Researcher: An arginine, with a charged tip on a long hydrocarbon stem, sits in a helix near the end of our target, the YhbY family RNA-binding protein from Lacticaseibacillus rhamnosus.

The target is: MLTGKQKRYLRSLAMTTKPLIQVGKNGLGDAFVAGVKDAIETRELVKISLLPTADDTPQEVADTLQAAIAGLEVAQIIGRTVIVYKQAEKSEHRRISLEVNAR

The starting nanobody is: QVQLVESGGGLVQAGGSLRLSCAASGFTFSISIMHWYRQAPGKEREWVAAIISSGSVTHYADSVKGRFTISRDNAKNTVYLQMNSLKPEDTAVYYCNVEVLMRSGYWEDYWGQGTQVTVSS

Computed backbone of the complex, before any changes:
Amino acid sequence: MLTGKQKRYLRSLAMTTKPLIQVGKNGLGDAFVAGVKDAIETRELVKISLLPTADDTPQEVADTLQAAIAGLEVAQIIGRTVIVYKQAEKSEHRRISLEVNAR
Amino acid sequence: QVQLVESGGGLVQAGGSLRLSCAASGFTFSISIMHWYRQAPGKEREWVAAIISSGSVTHYADSVKGRFTISRDNAKNTVYLQMNSLKPEDTAVYYCNVEVLMRSGYWEDYWGQGTQVTVSS
Repeated sequence: MLTGKQKRYLRSLAMTTKPLIQVGKNGLGDAFVAGVKDAIETRELVKISLLPTADDTPQEVADTLQAAIAGLEVAQIIGRTVIVYKQAEKSEHRRISLEVNAR
Repeated sequence: QVQLVESGGGLVQAGGSLRLSCAASGFTFSISIMHWYRQAPGKEREWVAAIISSGSVTHYADSVKGRFTISRDNAKNTVYLQMNSLKPEDTAVYYCNVEVLMRSGYWEDYWGQGTQVTVSS
């Protein structure tokens, strides 16, 4: 579980990070979850935006991902964006988690 | 115009030591996480070590733990790799690496040109 200092660090990075993944009409199926899982392994912090055509809510996105991806944490929900964080499984992919863990 | 320039490589006998340096410019070094990687001929590039922005926390690949020490000097924009008890298996080109969050909002990886380390048996 992320501490307040850890969340503050992640939110500061997210302020200037562009959304990497978008949710549209096709919703939150296996392809979406797999895409997030792959992206978060190399980035550790992923900003997800919901397109105007999406039927899902940001909270539903967050809940779906937390249930599907072990160790994934929600750093922020703001407007139509969801910011998720997970320490990479492979040590060579660990980047911002090294800073997070030191806070 | 991010630049990373490694130096300090060379030929050393097994059991010997070398200290690598990486001079950095073109980005805010003091908030960046720095890494060392290496690549032996015919092998994939492998991660060696990482150091957080403050220098207070370091991480190492199992193959180098206890022998290599990563450090940094934020006043000199330089990261170091002290390599002790060198083995022939450590022979590789050593690269420093940084991932930078660009103004575009995208993360980009930058690599130096590398410095050759050769450990003779």

Modeller: Every structure and outcome here comes from a prediction model, so real binding may differ.

Researcher: The first step changes the binder's CDR3 loop: leucine 101 to arginine and tyrosine 106 to tryptophan. What happens?

Modeller: The starting design has no reliable placement on the target, so its contacts are unknown. The variant scores below it and cannot be placed either.

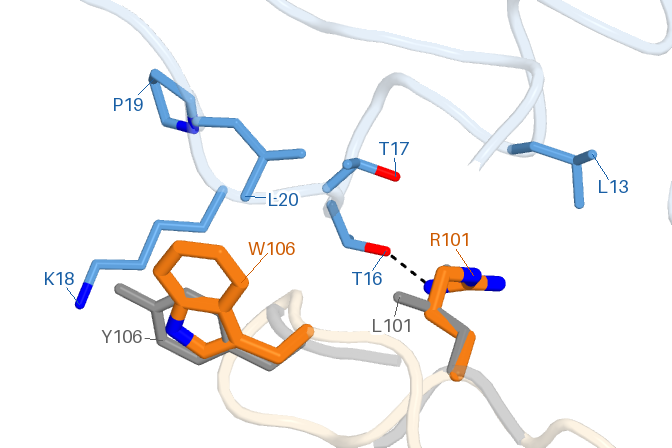
Leucine 101 to arginine and tyrosine 106 to tryptophan, old side chains gray and new orange, with target residues including Leu13 and Lys18 in blue. Throughout, dashed lines are the polar contacts of just the one model drawn; a bond that most other predictions lack is treated as absent in the text.

Researcher: And serine 104 to leucine with glycine 105 to lysine, also in CDR3?

Modeller: Predicted affinity is lower. No dependable pose emerges to explain why.

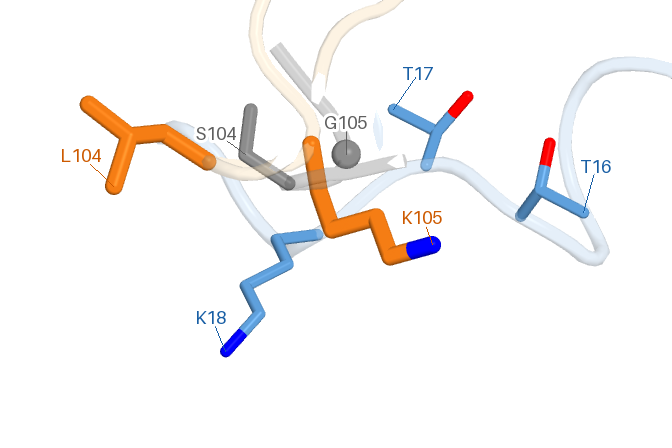
Serine 104 to leucine and glycine 105 to lysine, with target Thr16, Thr17 and Lys18.

Researcher: What about tyrosine 106 to tryptophan alone?

Modeller: It scores level with the start, still unplaced. That suggests Arg101 is the liability in the first step.

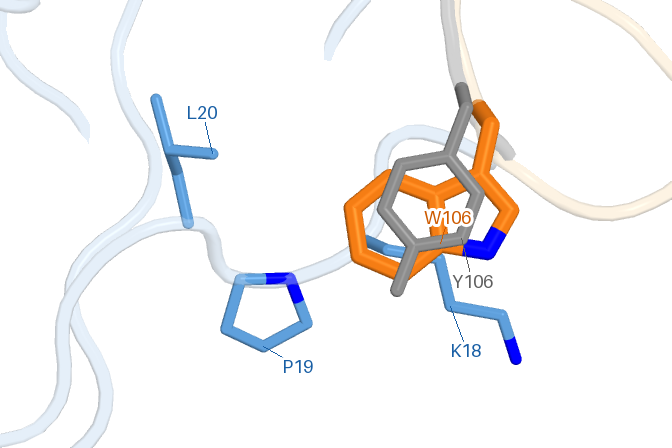
Tyrosine 106 to tryptophan, with target Lys18, Pro19 and Leu20.

Researcher: Histidine 35 to tyrosine in CDR1, with leucine 101 to phenylalanine and serine 104 to glutamine?

Modeller: This is expected to be a weaker binder. Its pose is uncertain, and no single change can be blamed.

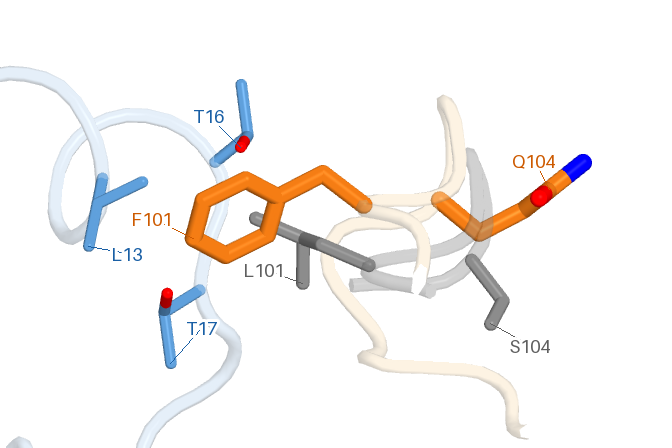
Leucine 101 to phenylalanine and serine 104 to glutamine, with target Leu13, Thr16 and Thr17.

Researcher: Isoleucine 52 to phenylalanine, in CDR2?

Modeller: It scores below the start, again without trustworthy contacts. The starting design remains the baseline.

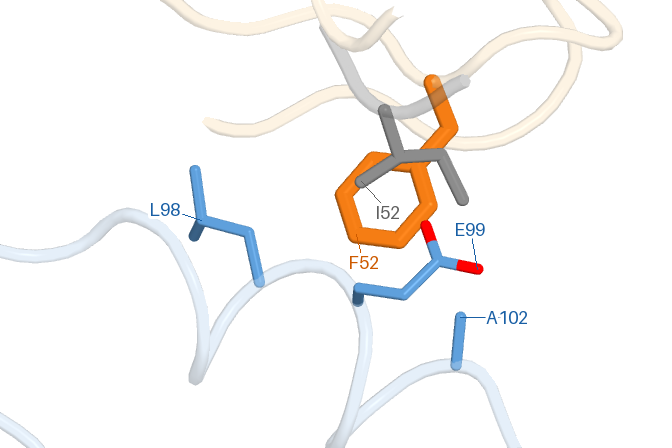
Isoleucine 52 to phenylalanine, with target Leu98, Glu99 and Ala102.

Researcher: Glutamate 99 to tryptophan, in the binder's CDR3?

Modeller: Predicted affinity is far higher, and this becomes the baseline. The binder now has a definite pose, with Trp99 lying against target Arg43 and Arg95. Glutamate might seem their natural partner, but a broad aromatic ring can cover arginine's stem and interact with its positive charge, which probably suits this spot better.

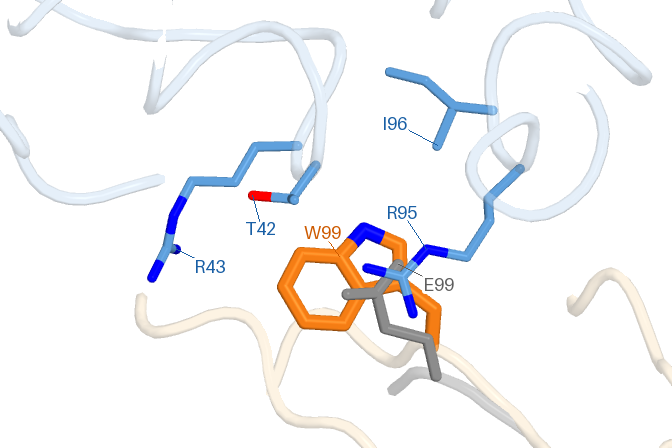
Glutamate 99 to tryptophan, with target Arg43, Arg95 and Ile96.

Researcher: From there, isoleucine 52 to serine?

Modeller: Ile52 rests against target Leu98 and Glu99. The variant scores below the baseline and is dropped. Ser52 keeps only Leu98, and binder Trp107 loses its hydrogen bond to target Thr17. Binder Val57 gains contact with target Leu98 and Ala102, and Trp99 with target Ile96, apparently too little to compensate.

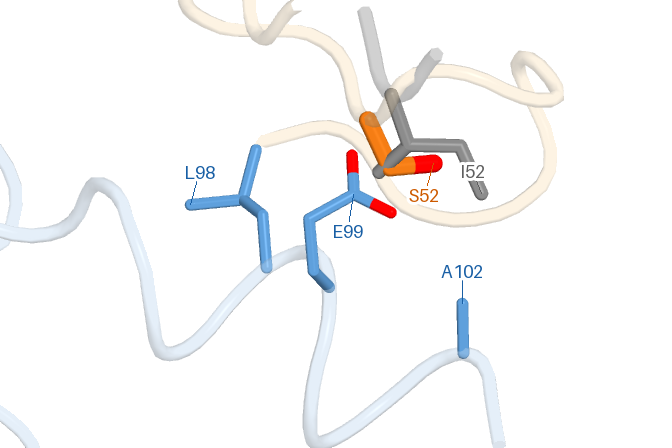
Isoleucine 52 to serine, with target Leu98, Glu99 and Ala102.

Researcher: What if isoleucine 52 to serine comes with isoleucine 33 to proline, in CDR1?

Modeller: Ile33 touches target Arg95, Ile96 and Glu99. This is expected to be a stronger binder, and both changes carry forward. Pro33 meets target Leu98 and Glu99, while Ser52 touches Leu98. Binder His35 gains a hydrogen bond to the target's Arg94 backbone and Val57 reaches target Asn101 and Ala102, though Tyr37 loses its bond to the target's Glu92 backbone. Since serine alone scores lower, proline makes the difference, perhaps by stiffening the loop against the helix.

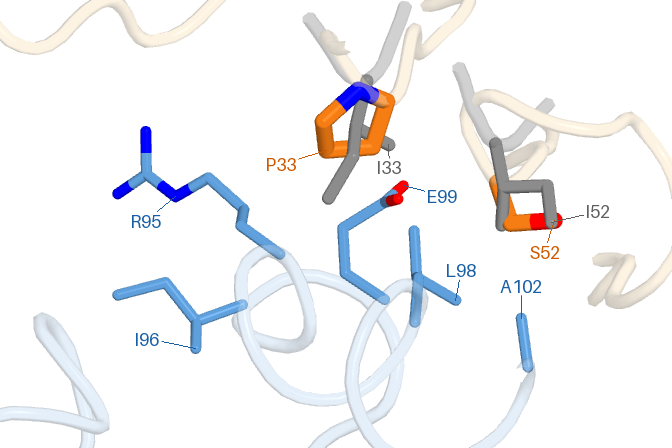
Isoleucine 33 to proline and isoleucine 52 to serine, with target Arg95, Leu98 and Glu99.

Researcher: In CDR2, serine 52 to aspartate, serine 53 to alanine and valine 57 to serine?

Modeller: Ser52 and Val57 sit as just described, and Ser53 hydrogen-bonds to target Glu99 through both backbone and side chain. Predicted affinity is higher, giving a new baseline. Ala53 keeps the backbone bond, Ser57 has no lasting contact, and Asp52 touches target Leu98 while sitting near the like-charged Glu99. Binder Tyr37 regains its bond, while Trp99 loses target Ile96. These contacts do not readily explain the gain.

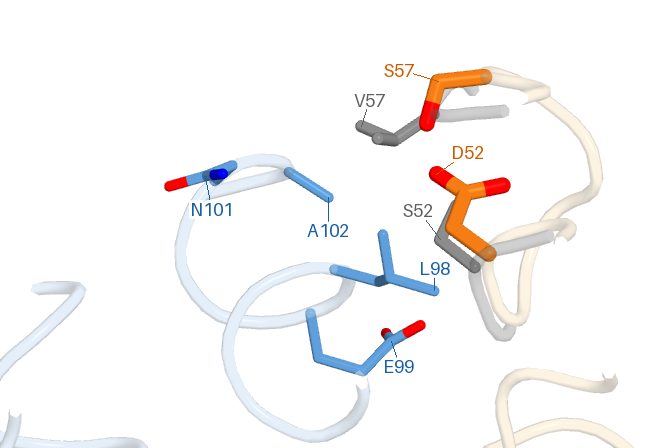
Serine 52 to aspartate and valine 57 to serine, with target Leu98, Glu99 and Ala102.

Researcher: Tryptophan 99 to glutamate, with glycine 105 to histidine?

Modeller: Trp99 covers the target's arginine pair, and Gly105 bonds backbone to backbone with target Lys18. The variant scores far below the baseline and has no reliable pose. Losing the ring is the likely cause, though this step does not isolate it.

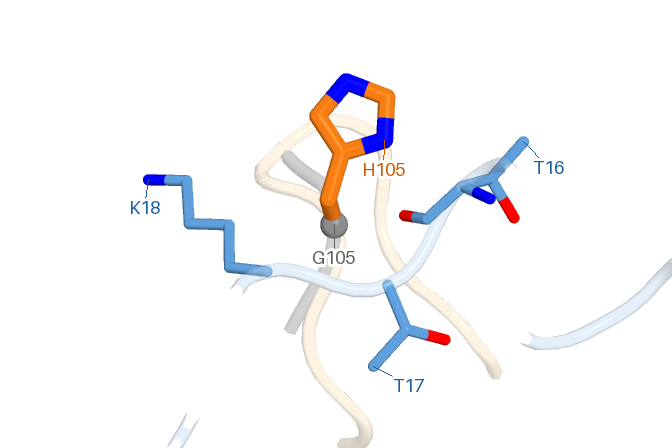
Glycine 105 to histidine, with target Thr16, Thr17 and Lys18.

Researcher: Proline 33 to serine, glycine 105 to tyrosine and, further along CDR3, aspartate 109 to leucine?

Modeller: Pro33 contacts target Leu98 and Glu99, Gly105 holds target Lys18, and Asp109 forms a salt bridge with target Arg95. Predicted affinity is far lower, and the placement becomes uncertain. Leucine cannot make that bridge, but any of these changes could contribute.

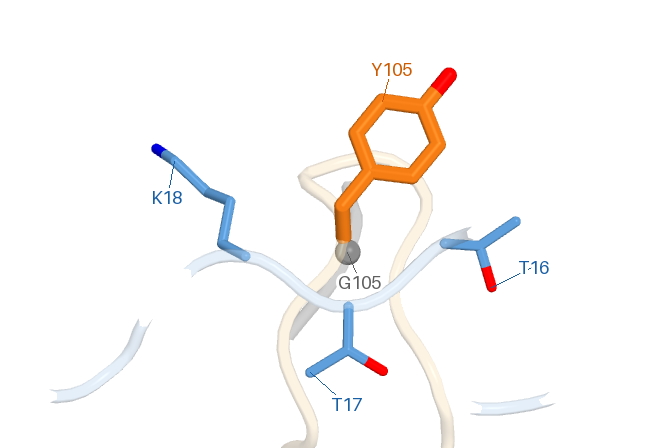
Glycine 105 to tyrosine, with target Thr16, Thr17 and Lys18.

Researcher: Proline 33 to leucine, serine 104 to threonine and tyrosine 106 to glutamate?

Modeller: Pro33 sits on the target helix, while Ser104 grazes target Lys18 and Tyr106 leans on it. This is expected to be a much weaker binder, with no settled pose. Losing proline's rigidity or tyrosine's flat face may matter.

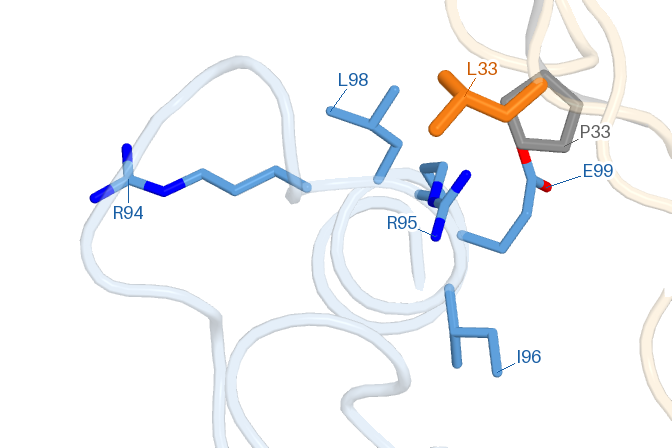
Proline 33 to leucine, overlaid on the baseline pose, with target Arg95, Leu98 and Glu99.

Researcher: Alanine 53 to tyrosine with serine 104 to glutamine?

Modeller: The Ala53 backbone bonds to target Glu99, and Ser104 only brushes target Lys18. The variant scores far below the baseline and cannot be placed reliably. Tyrosine might crowd the helix, but glutamine cannot be cleared.

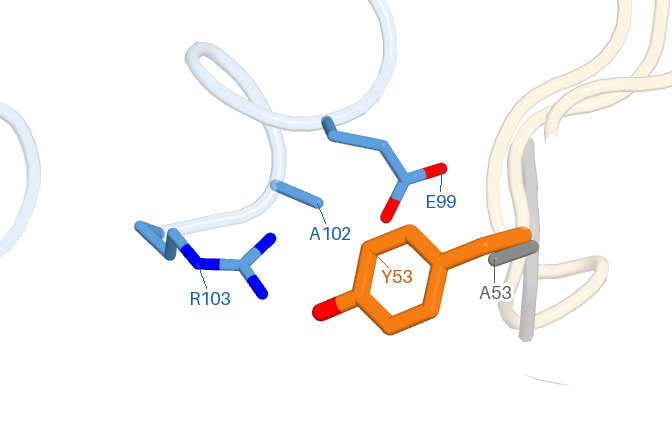
Alanine 53 to tyrosine, overlaid on the baseline pose, with target Glu99, Ala102 and Arg103.

Researcher: Serine 104 to glutamate, glycine 105 to histidine and tyrosine 106 to glutamate?

Modeller: The old residues all border target Lys18. Predicted affinity is far lower, although the pose stays well defined. His105 keeps the backbone bond, touches target Thr16 and Lys18, and bonds to the Thr16 backbone, while Glu106 forms a salt bridge with Lys18 and Glu104 scarcely reaches it. Binder Trp99 gains target Ile96, but Leu101 trades target Leu13 for Thr16, and His35 loses target Arg95. The new polar contacts may not repay that lost packing.

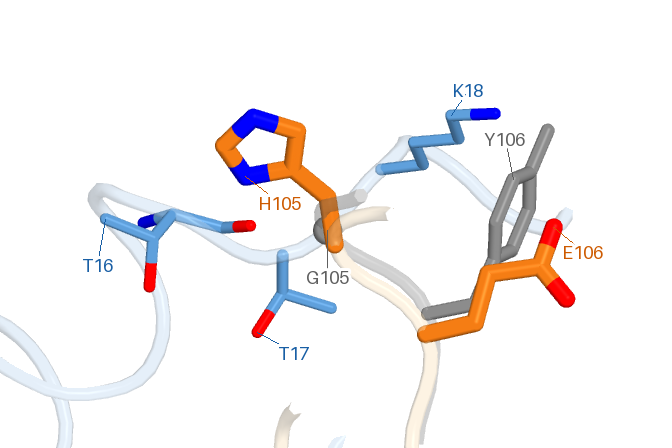
Glycine 105 to histidine and tyrosine 106 to glutamate, with target Thr16, Thr17 and Lys18.

Researcher: Glycine 105 to aspartate with tyrosine 106 to arginine?

Modeller: Both old residues engage target Lys18. The variant scores far below the baseline, its pose unresolved. Arginine may repel the lysine, or the loop may need glycine's flexibility.

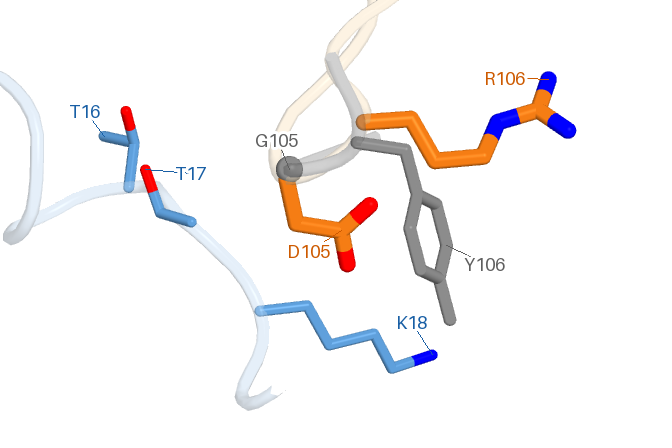
Glycine 105 to aspartate and tyrosine 106 to arginine, with target Thr16, Thr17 and Lys18.

Researcher: Proline 33 to arginine, glycine 105 to aspartate and tryptophan 107 to serine?

Modeller: Pro33 and Gly105 sit as before, and Trp107 in CDR3 nestles against target Leu13 and Ile96 while bonding to Thr17. This is expected to be a much weaker binder, and no dependable pose remains. Serine probably cannot cover that hydrophobic patch, though the changes are not separated.

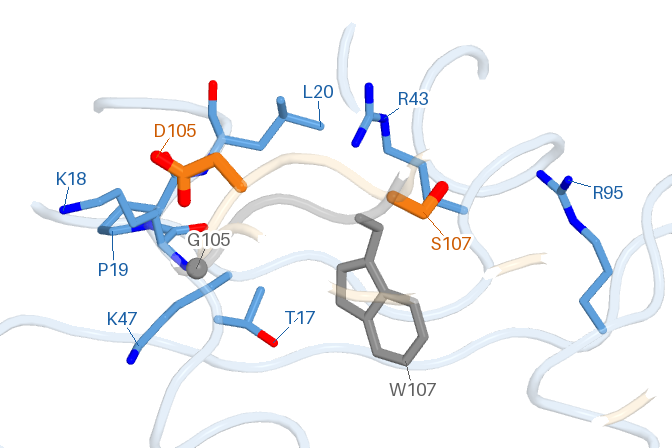
Tryptophan 107 to serine and glycine 105 to aspartate, overlaid on the baseline pose, with target Thr17, Lys18 and Arg95.

Researcher: Which design comes out best overall?

Modeller: The one carrying Pro33, Asp52, Ala53, Ser57 and Trp99, with predicted affinity far higher than the start: QVQLVESGGGLVQAGGSLRLSCAASGFTFSISPMHWYRQAPGKEREWVAAIDASGSSTHYADSVKGRFTISRDNAKNTVYLQMNSLKPEDTAVYYCNVWVLMRSGYWEDYWGQGTQVTVSS

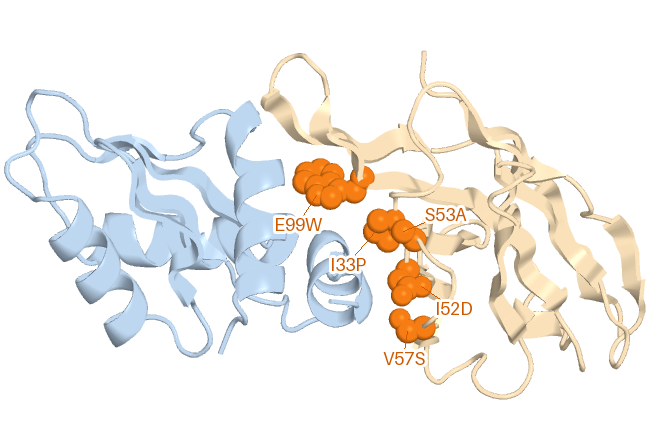
The final complex, target pale blue and binder pale orange, with changed side chains as orange spheres.

Researcher: So what does this target want from a binder?

Modeller: The predictions favor surrounding target Arg95, with tryptophan at binder position 99 also reaching Arg43, an acid at 109 and histidine at 35. They favor hydrophobic Leu101 and Trp107 against target Leu13, proline at 33 against target Leu98 and Glu99, and a small residue at 53 whose backbone bonds to that glutamate. Framework Tyr37 and Trp47 add support at target Glu92, while Gly105 and Tyr106 hold target Lys18.

They argue most clearly against glutamate at binder position 99. On evidence from combined changes only, they also discourage bulk at 53, charge at 106, and replacing Pro33, Gly105, Trp107 or Asp109.